Designing a minibinder against uridine kinase

The target is uridine kinase from Actinomycetes, possibly a single domain of it.

Target sequence: MLAHELVNLAKTAADVPGHDSDRRVTAISIDGFHHSRAIRYAQGTGPDTFYRRSYDYGAFVDSVVEPFRRGDSVVPAVWDVDADRPIAPVPRNQPNDCVLLIDGIFLHRPELVDLWDASVWVDVPFEVSVPRGNERFAGAFDADPEAASNLRYVGGQRLYFSEASPWEKATWVFDNRDLDRPNLRRSTTDSSGSSSQAASTTR

The site centres on the target's strands around C98 to G104 and D117 to D123, flanked by loops and helices.

We start from a 71-residue minibinder with one strand and two helices: MDDERNDDYGNREFVLIESDDSPPDDEEILEALIKFLGRNEDDGGRWRFFFQQMYKLVKEELAERKRRRRR

A model of the two together, with the target as the first chain:
């Protein structure tokens, strides 16, 4: 009940006076653009394959990003990663004066980072995030990020971090280390000339 | 145990593009996040706290920026 009321409150808040009420937000997850399992594992299960073979970035850019920029219809998903099956492409028209919000991982990689007008990095160290995921999946993974069962997931993301430094590239950083004390801050690299020491840290 | 850990407790990313040539200002980014959070809040209650806190912080930041403009 309370969660339902909060969802309704959040939708009402989008209509706060002073908002551009004509501005539509459409949302797409990159998770509809995974490669098939066969492709993801064709070169083994090492950490590099998680970072470099998880998503079909060509299909994502061609189906979503470039059509959106042109004002054309977008295809919001083409692959069901859980079922390991294609999704029939269903074009989605866009309203005028629209914002596309995309959620996912690896979105600040060098091949993509210049496509975005703005971004948010959700910052959680692995010492916190891996145990959270372990609890959610009933102990299916070790809670220790350094355990061998986490080599692909943690190691692949560390390769991404070393290449892209997403906390430095993002417009905003949301510190989610402590669920009771989250913090949202603007990156200083674009506005003040004074660098923040923030997010970069204990990966 | 596949790569499909679609886990909102981890390092997630949100990226935005606009349909016109103007990059969004900070208020537009915050408004887009508010709309997204309102549509994606509930996953059995485990992320309820995350969405509530992020939503609260984004609203507070938007309100603060609007106060600064009135001067």
């Amino acid at each position: 009940m309370l969660a339902h009321e909060l969802v309704n409150l959040a939708k009402t808040a989008a209509d706060v006076p002073g908002h551009d009420s004509d501005r539509r937000v459409t949302a797409i997850s990159i998770d509809g653009f995974h490669h098939s399992r066969a492709i993801r594992y064709a070169q083994g299960t090492g950490p590099d394959t998680f970072y470099r073979r998880s998503y079909d970035y060509g299909a994502f850019v061609d189906s979503v990003v470039e059509p959106f920029r042109r004002g054309d219809s977008v295809v919001p998903a083409v692959w069901d990663v859980d079922a390991d099956r294609p999704i029939a492409p269903v074009p989605r028209n866009q309203p005028n004066d629209c914002v596309l919000l995309i959620d996912g991982i690896f979105l600040h990689r060098p091949e993509l980072v210049d496509l975005w007008d703005a971004s948010v990095w959700v910052d959680v160290p692995f010492e916190v995030s891996v145990p959270r995921g372990n609890e959610r999946f009933a102990g299916a993974f070790d809670a220790d990020p350094e355990a061998a069962s986490n080599l692909r997931y943690v190691g692949g993301q560390r390769l991404y971090f070393s290449e892209a430094s997403p906390w430095e590239k993002a417009t905003w950083v949301f510190d989610n280390r402590d669920l009771d004390r989250p913090n949202l801050r603007r990156s200083t690299t674009d506005s003040s000339g004074s660098s923040s020491q923030a997010a970069s840290t204990t990966r | 145990m596949d790569d499909e850990r679609n886990d909102d407790y981890g390092n997630r990313e949100f990226v935005l593009i606009e349909s016109d040539d103007s990059p969004p200002d900070d208020e537009e980014i915050l408004e887009a996040l508010i709309k997204f959070l309102g549509r994606n809040e509930d996953d059995g209650g485990r992320w309820r706290f995350f969405f509530q806190q992020m939503y609260k912080l984004v609203k507070e930041e938007l309100a603060e920026r609007k106060r600064r403009r009135r001067r």

All structures and binding outcomes here are computational estimates, and none has been measured. Each variant is built on the running best and compared with it.

1. True or false: F14W + D20N weakens predicted binding. False; it barely shifts. On the binder's strand, tryptophan keeps the backbone hydrogen bond to target V120 but loses phenylalanine's packing against V120 and V122. In the following loop, asparagine turns a like-charge encounter with target D97 into a hydrogen bond. Loss and gain may cancel, and the starting design stays.

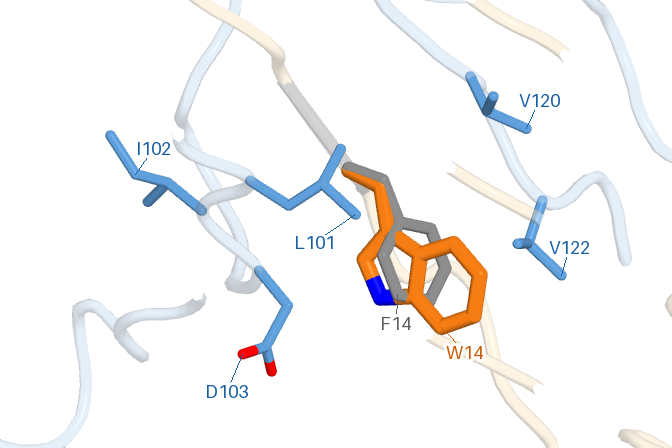
F14W near target D103, V120 and V122, with the old side chain gray, the new one orange and target residues blue. Here and below, any dashes link polar atoms that lie close in one sampled model; a bond that most other predictions lack is treated as absent in the text.

2. Does E13D + F14K sacrifice predicted binding strength? Yes, it does. On the strand, the shorter aspartate loses glutamate's hydrogen bonds to the backbone of target L107 and H108. Lysine gains a salt bridge with target D103, but puts a charge beside the nonpolar V120 and V122. Either edit could be responsible.

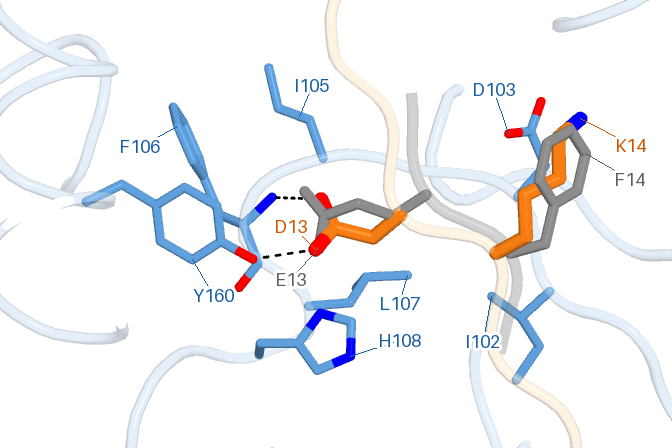
E13D + F14K near target D103, F106, L107 and H108.

3. Is N11D + L33I neutral for predicted binding? No, it is detrimental. Just before the strand, the binder's N11 rests against target W121 and hydrogen-bonds to the backbone of V122 and V124. Aspartate, lacking the amide's hydrogen donor, loses these contacts. Isoleucine in the first helix only grazes target V120, where leucine packed, so both edits are suspects.

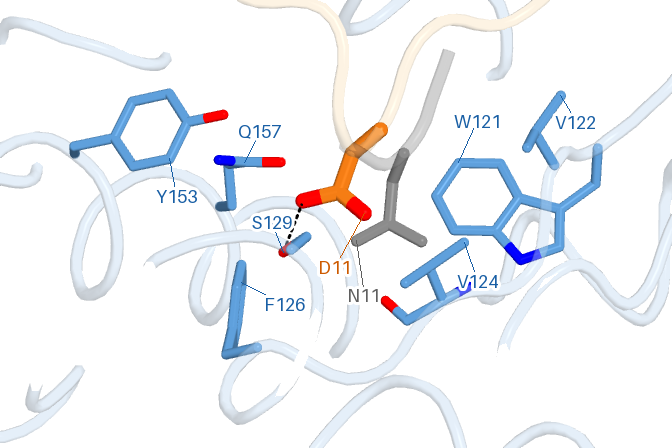
N11D near target W121, V122 and V124.

4. How is R39L + F49A predicted to fare against the running best? About equally. In the first helix, leucine trades arginine's hydrogen bond to the backbone of target V25 for contact with A13. In the second, alanine gives up phenylalanine's contact with target L179. Neither original contact appears indispensable.

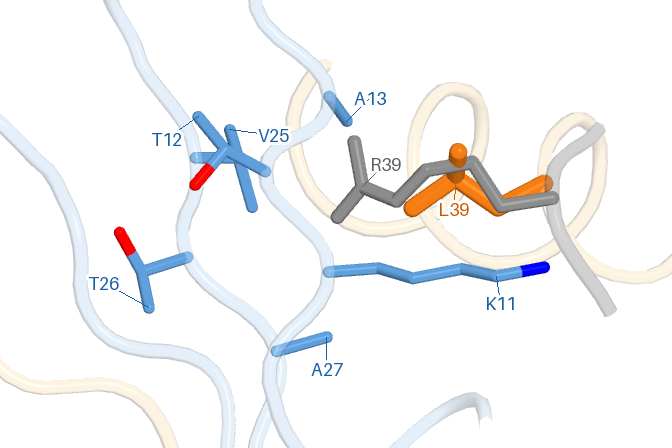
R39L near target A13 and V25.

5. True or false: N6Q + F49A makes a weaker binder in the model. False; little changes. In the opening loop, glutamine, like asparagine, only brushes target D31 and R136. Alanine again leaves target L179 without evident cost, suggesting that binder position 49 is tolerant.

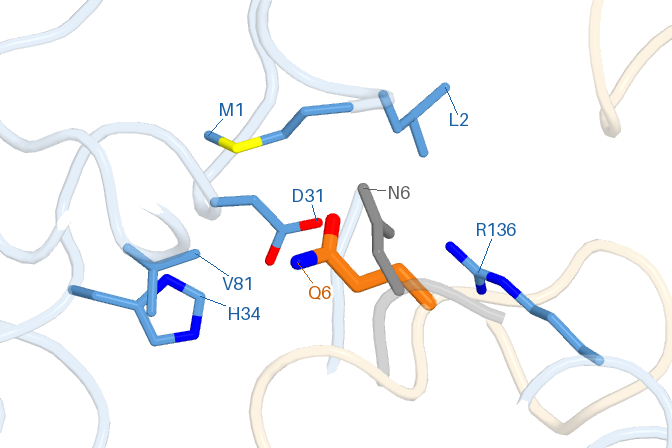
N6Q near target D31, H34 and R136.

6. Does R12Y + E13P give up predicted strength? Yes, a great deal. On the strand, tyrosine replaces arginine's salt bridges to target D31 and D103 with hydrogen bonds to D103 and G104. Proline keeps a backbone bond to G104 but loses glutamate's contacts with I105, F106 and Y160. With its constrained backbone and no amide hydrogen, proline plausibly suits this strand poorly, though the pair cannot isolate it.

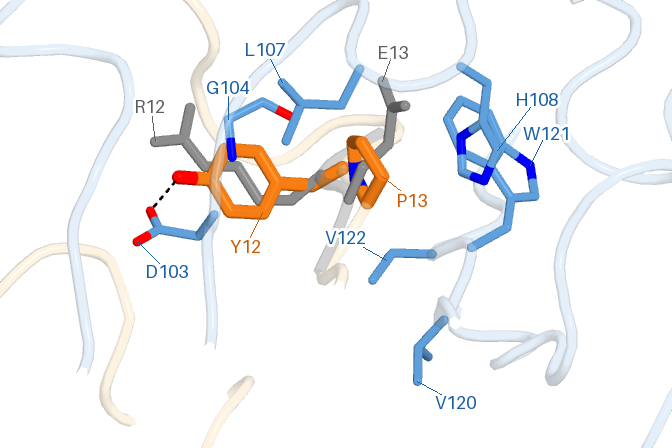
R12Y + E13P near target D103, G104, L107 and H108.

7. Is D2S + E4S a neutral change in the prediction? Yes, neutral. The serines remove salt bridges from the binder's opening loop to target R37 and R40, and S4 picks up a hydrogen bond to target D82. Water competes well for exposed charges, which may explain why these bridges count for little.

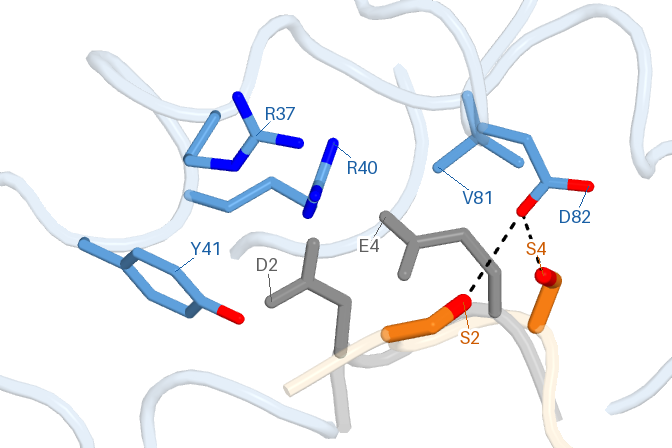
D2S + E4S near target R37, R40 and D82.

8. How does D3N + E13Y compare in predicted binding? It fares far worse, and the binder adopts a different pose. Asparagine in the opening loop loses aspartate's salt bridges to target R40 and R152. The strand's position 13 leaves target G104 to pair with C98 and L100. The tyrosine ring may be too bulky for the original niche, although the lost charge could contribute.

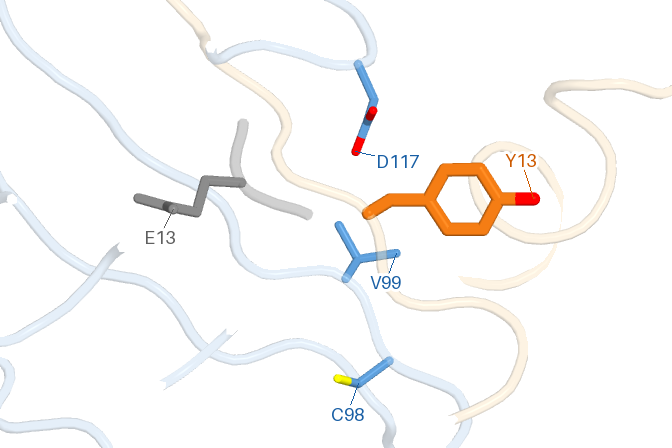
E13Y near target C98, V99 and D117, with the old binder laid onto the new pose.

9. True or false: E18K lowers predicted affinity. False; it rises. At the strand's end, lysine gives up glutamate's salt bridge with target R23, but keeps a backbone bond to D117 and now lies against that residue. A positive side chain may suit this acidic neighbour, and the binder also gains contacts with target C98, V99 and L6. With like charges now meeting at R23, the contacts explain the gain only partly. E18K joins the running best.

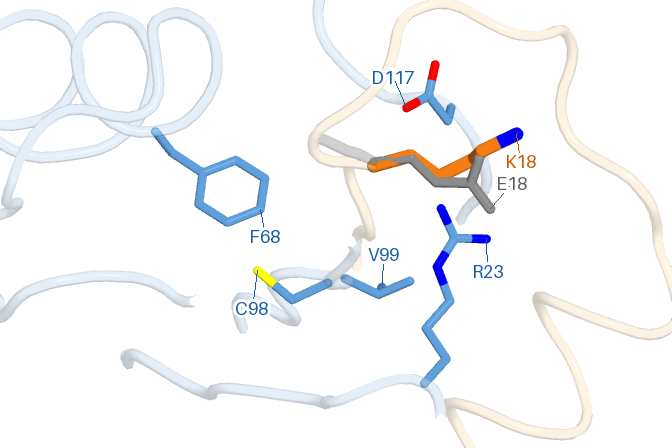
E18K near target R23 and D117.

10. Does L16I + I34V cost any modelled binding strength? No, strength is preserved. On the strand, isoleucine keeps the backbone bonds to target D117 and A118 and the contact with L101, while swapping V99 for A118 as a packing partner. Valine in the first helix newly touches target V16. These conservative edits bring no clear advantage and are not kept.

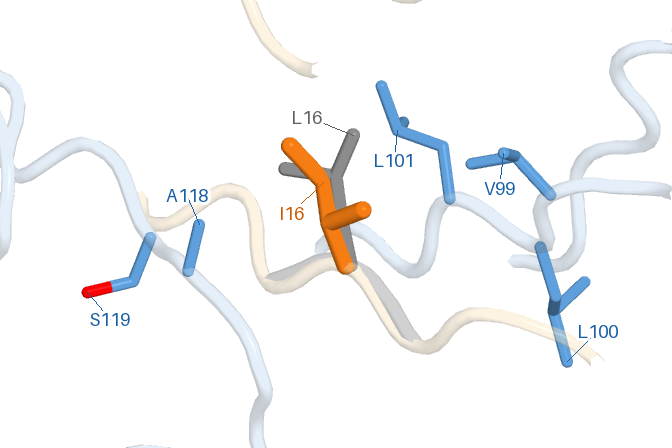
L16I near target V99, L101 and A118.

11. Is R65D neutral as far as predicted binding goes? No, it is harmful. Late in the second helix, the binder's arginine lies against target W172, despite the like charge of R186 nearby. Aspartate makes no lasting contact with either. A long side chain resting on the aromatic ring seems worth more than relief from repulsion.

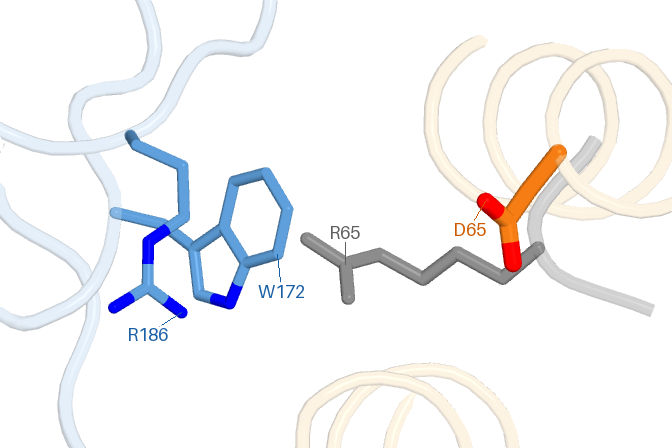
R65D near target W172 and R186.

12. How is L33Q + F50D expected to fare? Far worse. In the second helix, the binder's F50 nestles against target V122, F174 and N176, and aspartate abandons all three. Glutamine in the first helix still touches target V120, but brings a polar group to it. Both edits probably spoil a hydrophobic patch, in unknown shares.

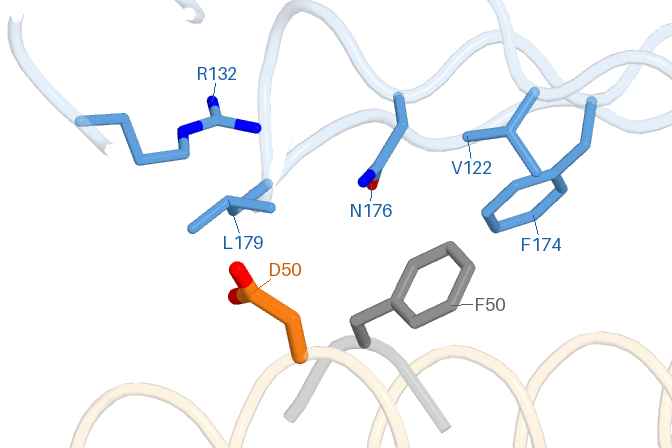
F50D near target V122, F174 and N176.

13. True or false: R5H + R65W is a weaker binder by prediction. True. In the opening loop, histidine keeps arginine's contact with target F137 but loses F141, Y153 and N150. Tryptophan in the second helix fails to hold target W172. That loss echoes R65D and is a plausible cause, though the edits are not separated.

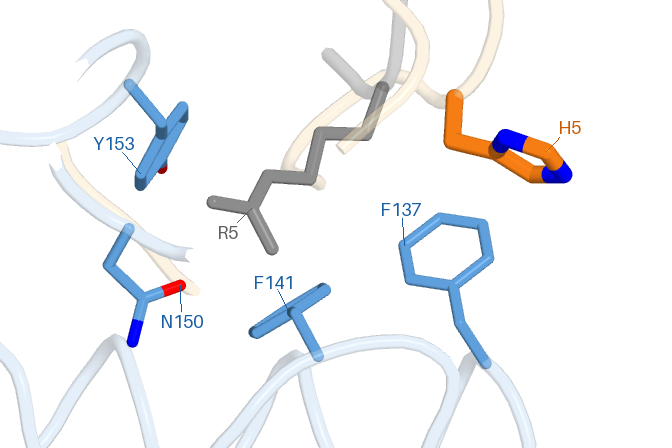
R5H near target F137, F141, N150 and Y153.

14. Does R5E + R12Y sacrifice computed binding strength? No, strength improves. Glutamate in the opening loop sheds arginine's contacts and merely skims target R136. On the strand, tyrosine exchanges the salt bridge with target D103 for hydrogen bonds to D103 and the G104 backbone, and adds packing against D103, G104 and I105. That fuller fit may be the benefit, though neither edit is tested alone. The result also points to proline as the trouble in variant 6. Both edits join the running best.

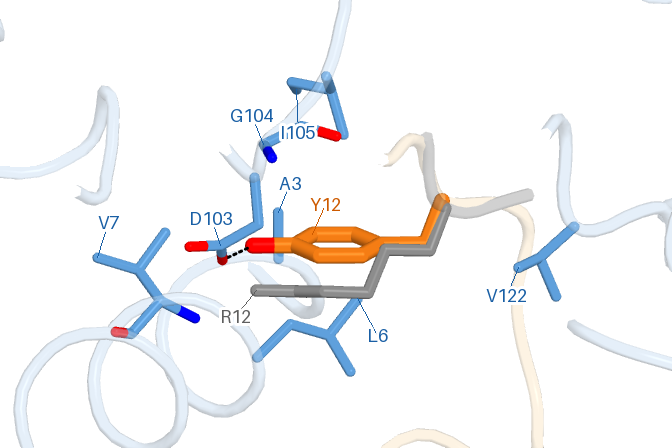
R12Y near target D103, G104, I105 and V122.

15. Is K35A a neutral edit in the model? Yes, it is. In the first helix, lysine hydrogen-bonds to the backbone of target R23 and touches V25, whereas alanine only rests against R23. A new salt bridge from binder E31 to target R23 may compensate. The running best is unchanged.

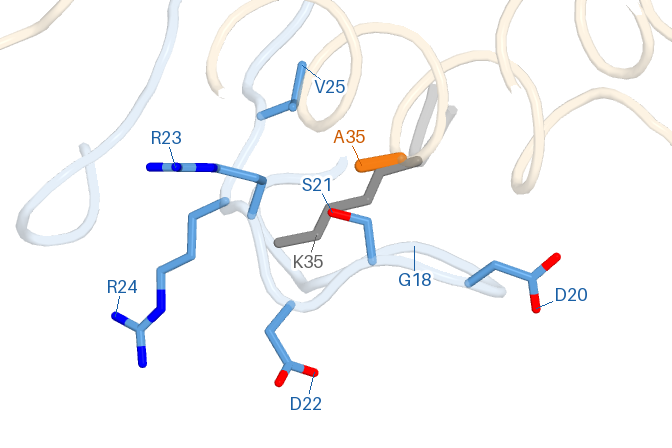
K35A near target R23 and V25.

16. How does S19M fare in predicted binding? Worse. Just past the strand, serine's hydroxyl hydrogen-bonds to the backbone of target C98. Methionine keeps the main-chain pairing and reaches target G71 and Q94, but cannot make that side-chain bond. A small polar residue seems to finish the strand better than a larger nonpolar one.

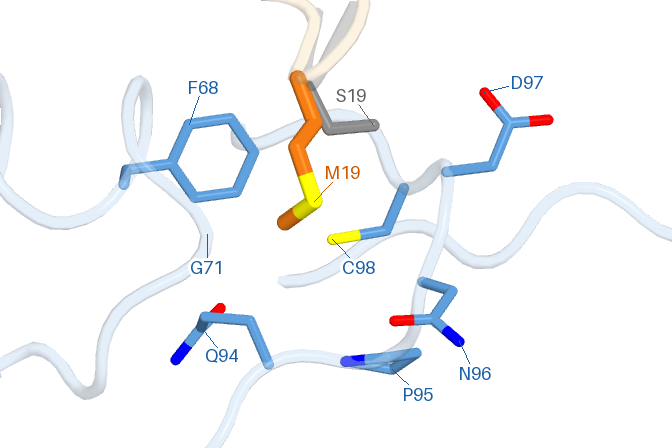
S19M near target F68, G71, Q94 and C98.

17. True or false: E4K + F36Y reduces expected affinity. False; it stays about level. Position 4 in the opening loop has no stable target contact with either charge. In the first helix, tyrosine meets target A13, A27 and L101 just as phenylalanine does, so the hydroxyl appears tolerated. Neither edit is kept.

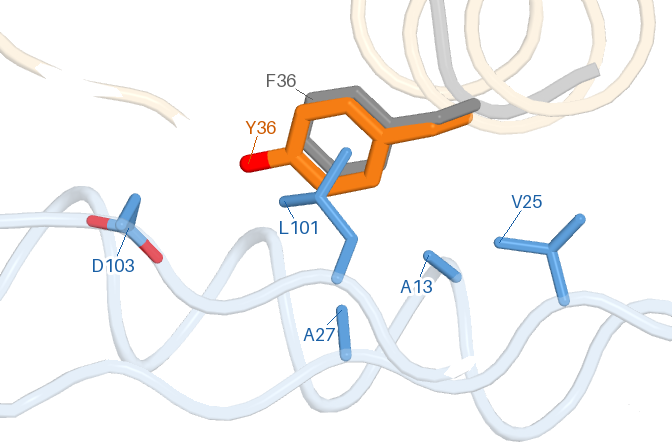
F36Y near target A13, A27 and L101.

18. Does Y9F + E13T sacrifice predicted strength? No, it holds. In the opening loop, phenylalanine stays against target R132 and trades G133 and F137 for L179. On the strand, threonine loses all of glutamate's side-chain hydrogen bonds, yet keeps the backbone bond to target G104 and contact with L107 and H108. Unless Y9F compensates, that network is dispensable, perhaps because threonine favors a strand conformation. The running best stays.

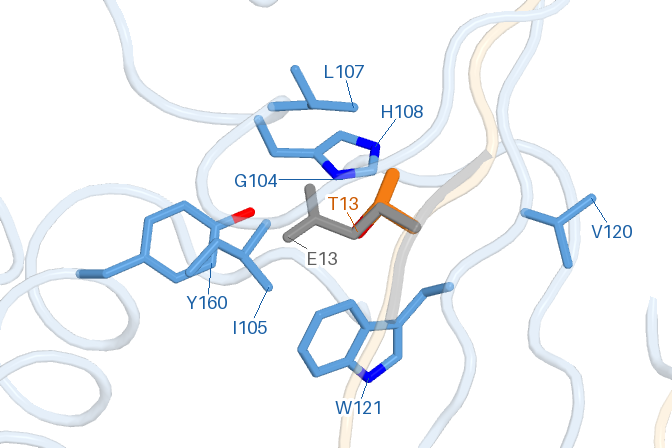
E13T near target G104, L107, H108 and Y160.

The overall best is variant 14, carrying R5E + R12Y + E18K. It has a confidently modelled interface and is predicted to bind far better than the start.

Final sequence: MDDEENDDYGNYEFVLIKSDDSPPDDEEILEALIKFLGRNEDDGGRWRFFFQQMYKLVKEELAERKRRRRR

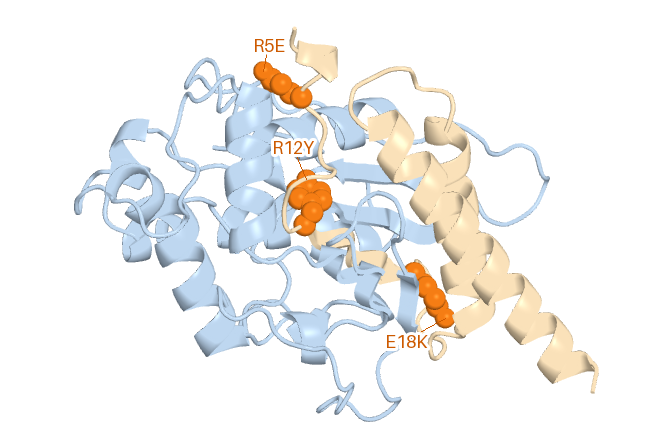
The final complex, with the target pale blue, the binder pale orange and side chains that differ from the start as orange spheres.

What does this target want? The predictions favor a binder strand, positions 12 to 18, that pairs with the target's backbone on both sides. They favor tyrosine at 12 (tested successfully alongside glutamate at 5), glutamate or threonine at 13, and lysine at 18. Positions 14 to 17 carry hydrophobic side chains in the best design, with asparagine at 11 and serine at 19 hydrogen-bonding at either end.

On the binder's helices, the predictions favor leucine at 33 and phenylalanine at 50 against target V120, V122 and F174, an aromatic ring at 36, and arginine at 65 near target W172. Binder positions 2, 4, 6, 35, 39 and 49 appear forgiving.

The predictions disfavor methionine at 19 and aspartate at 65. On the less certain evidence of paired edits, they also argue against proline, tyrosine or aspartate at 13, aspartate at 11, tryptophan at 65, and polar or charged side chains at 14, 33 and 50.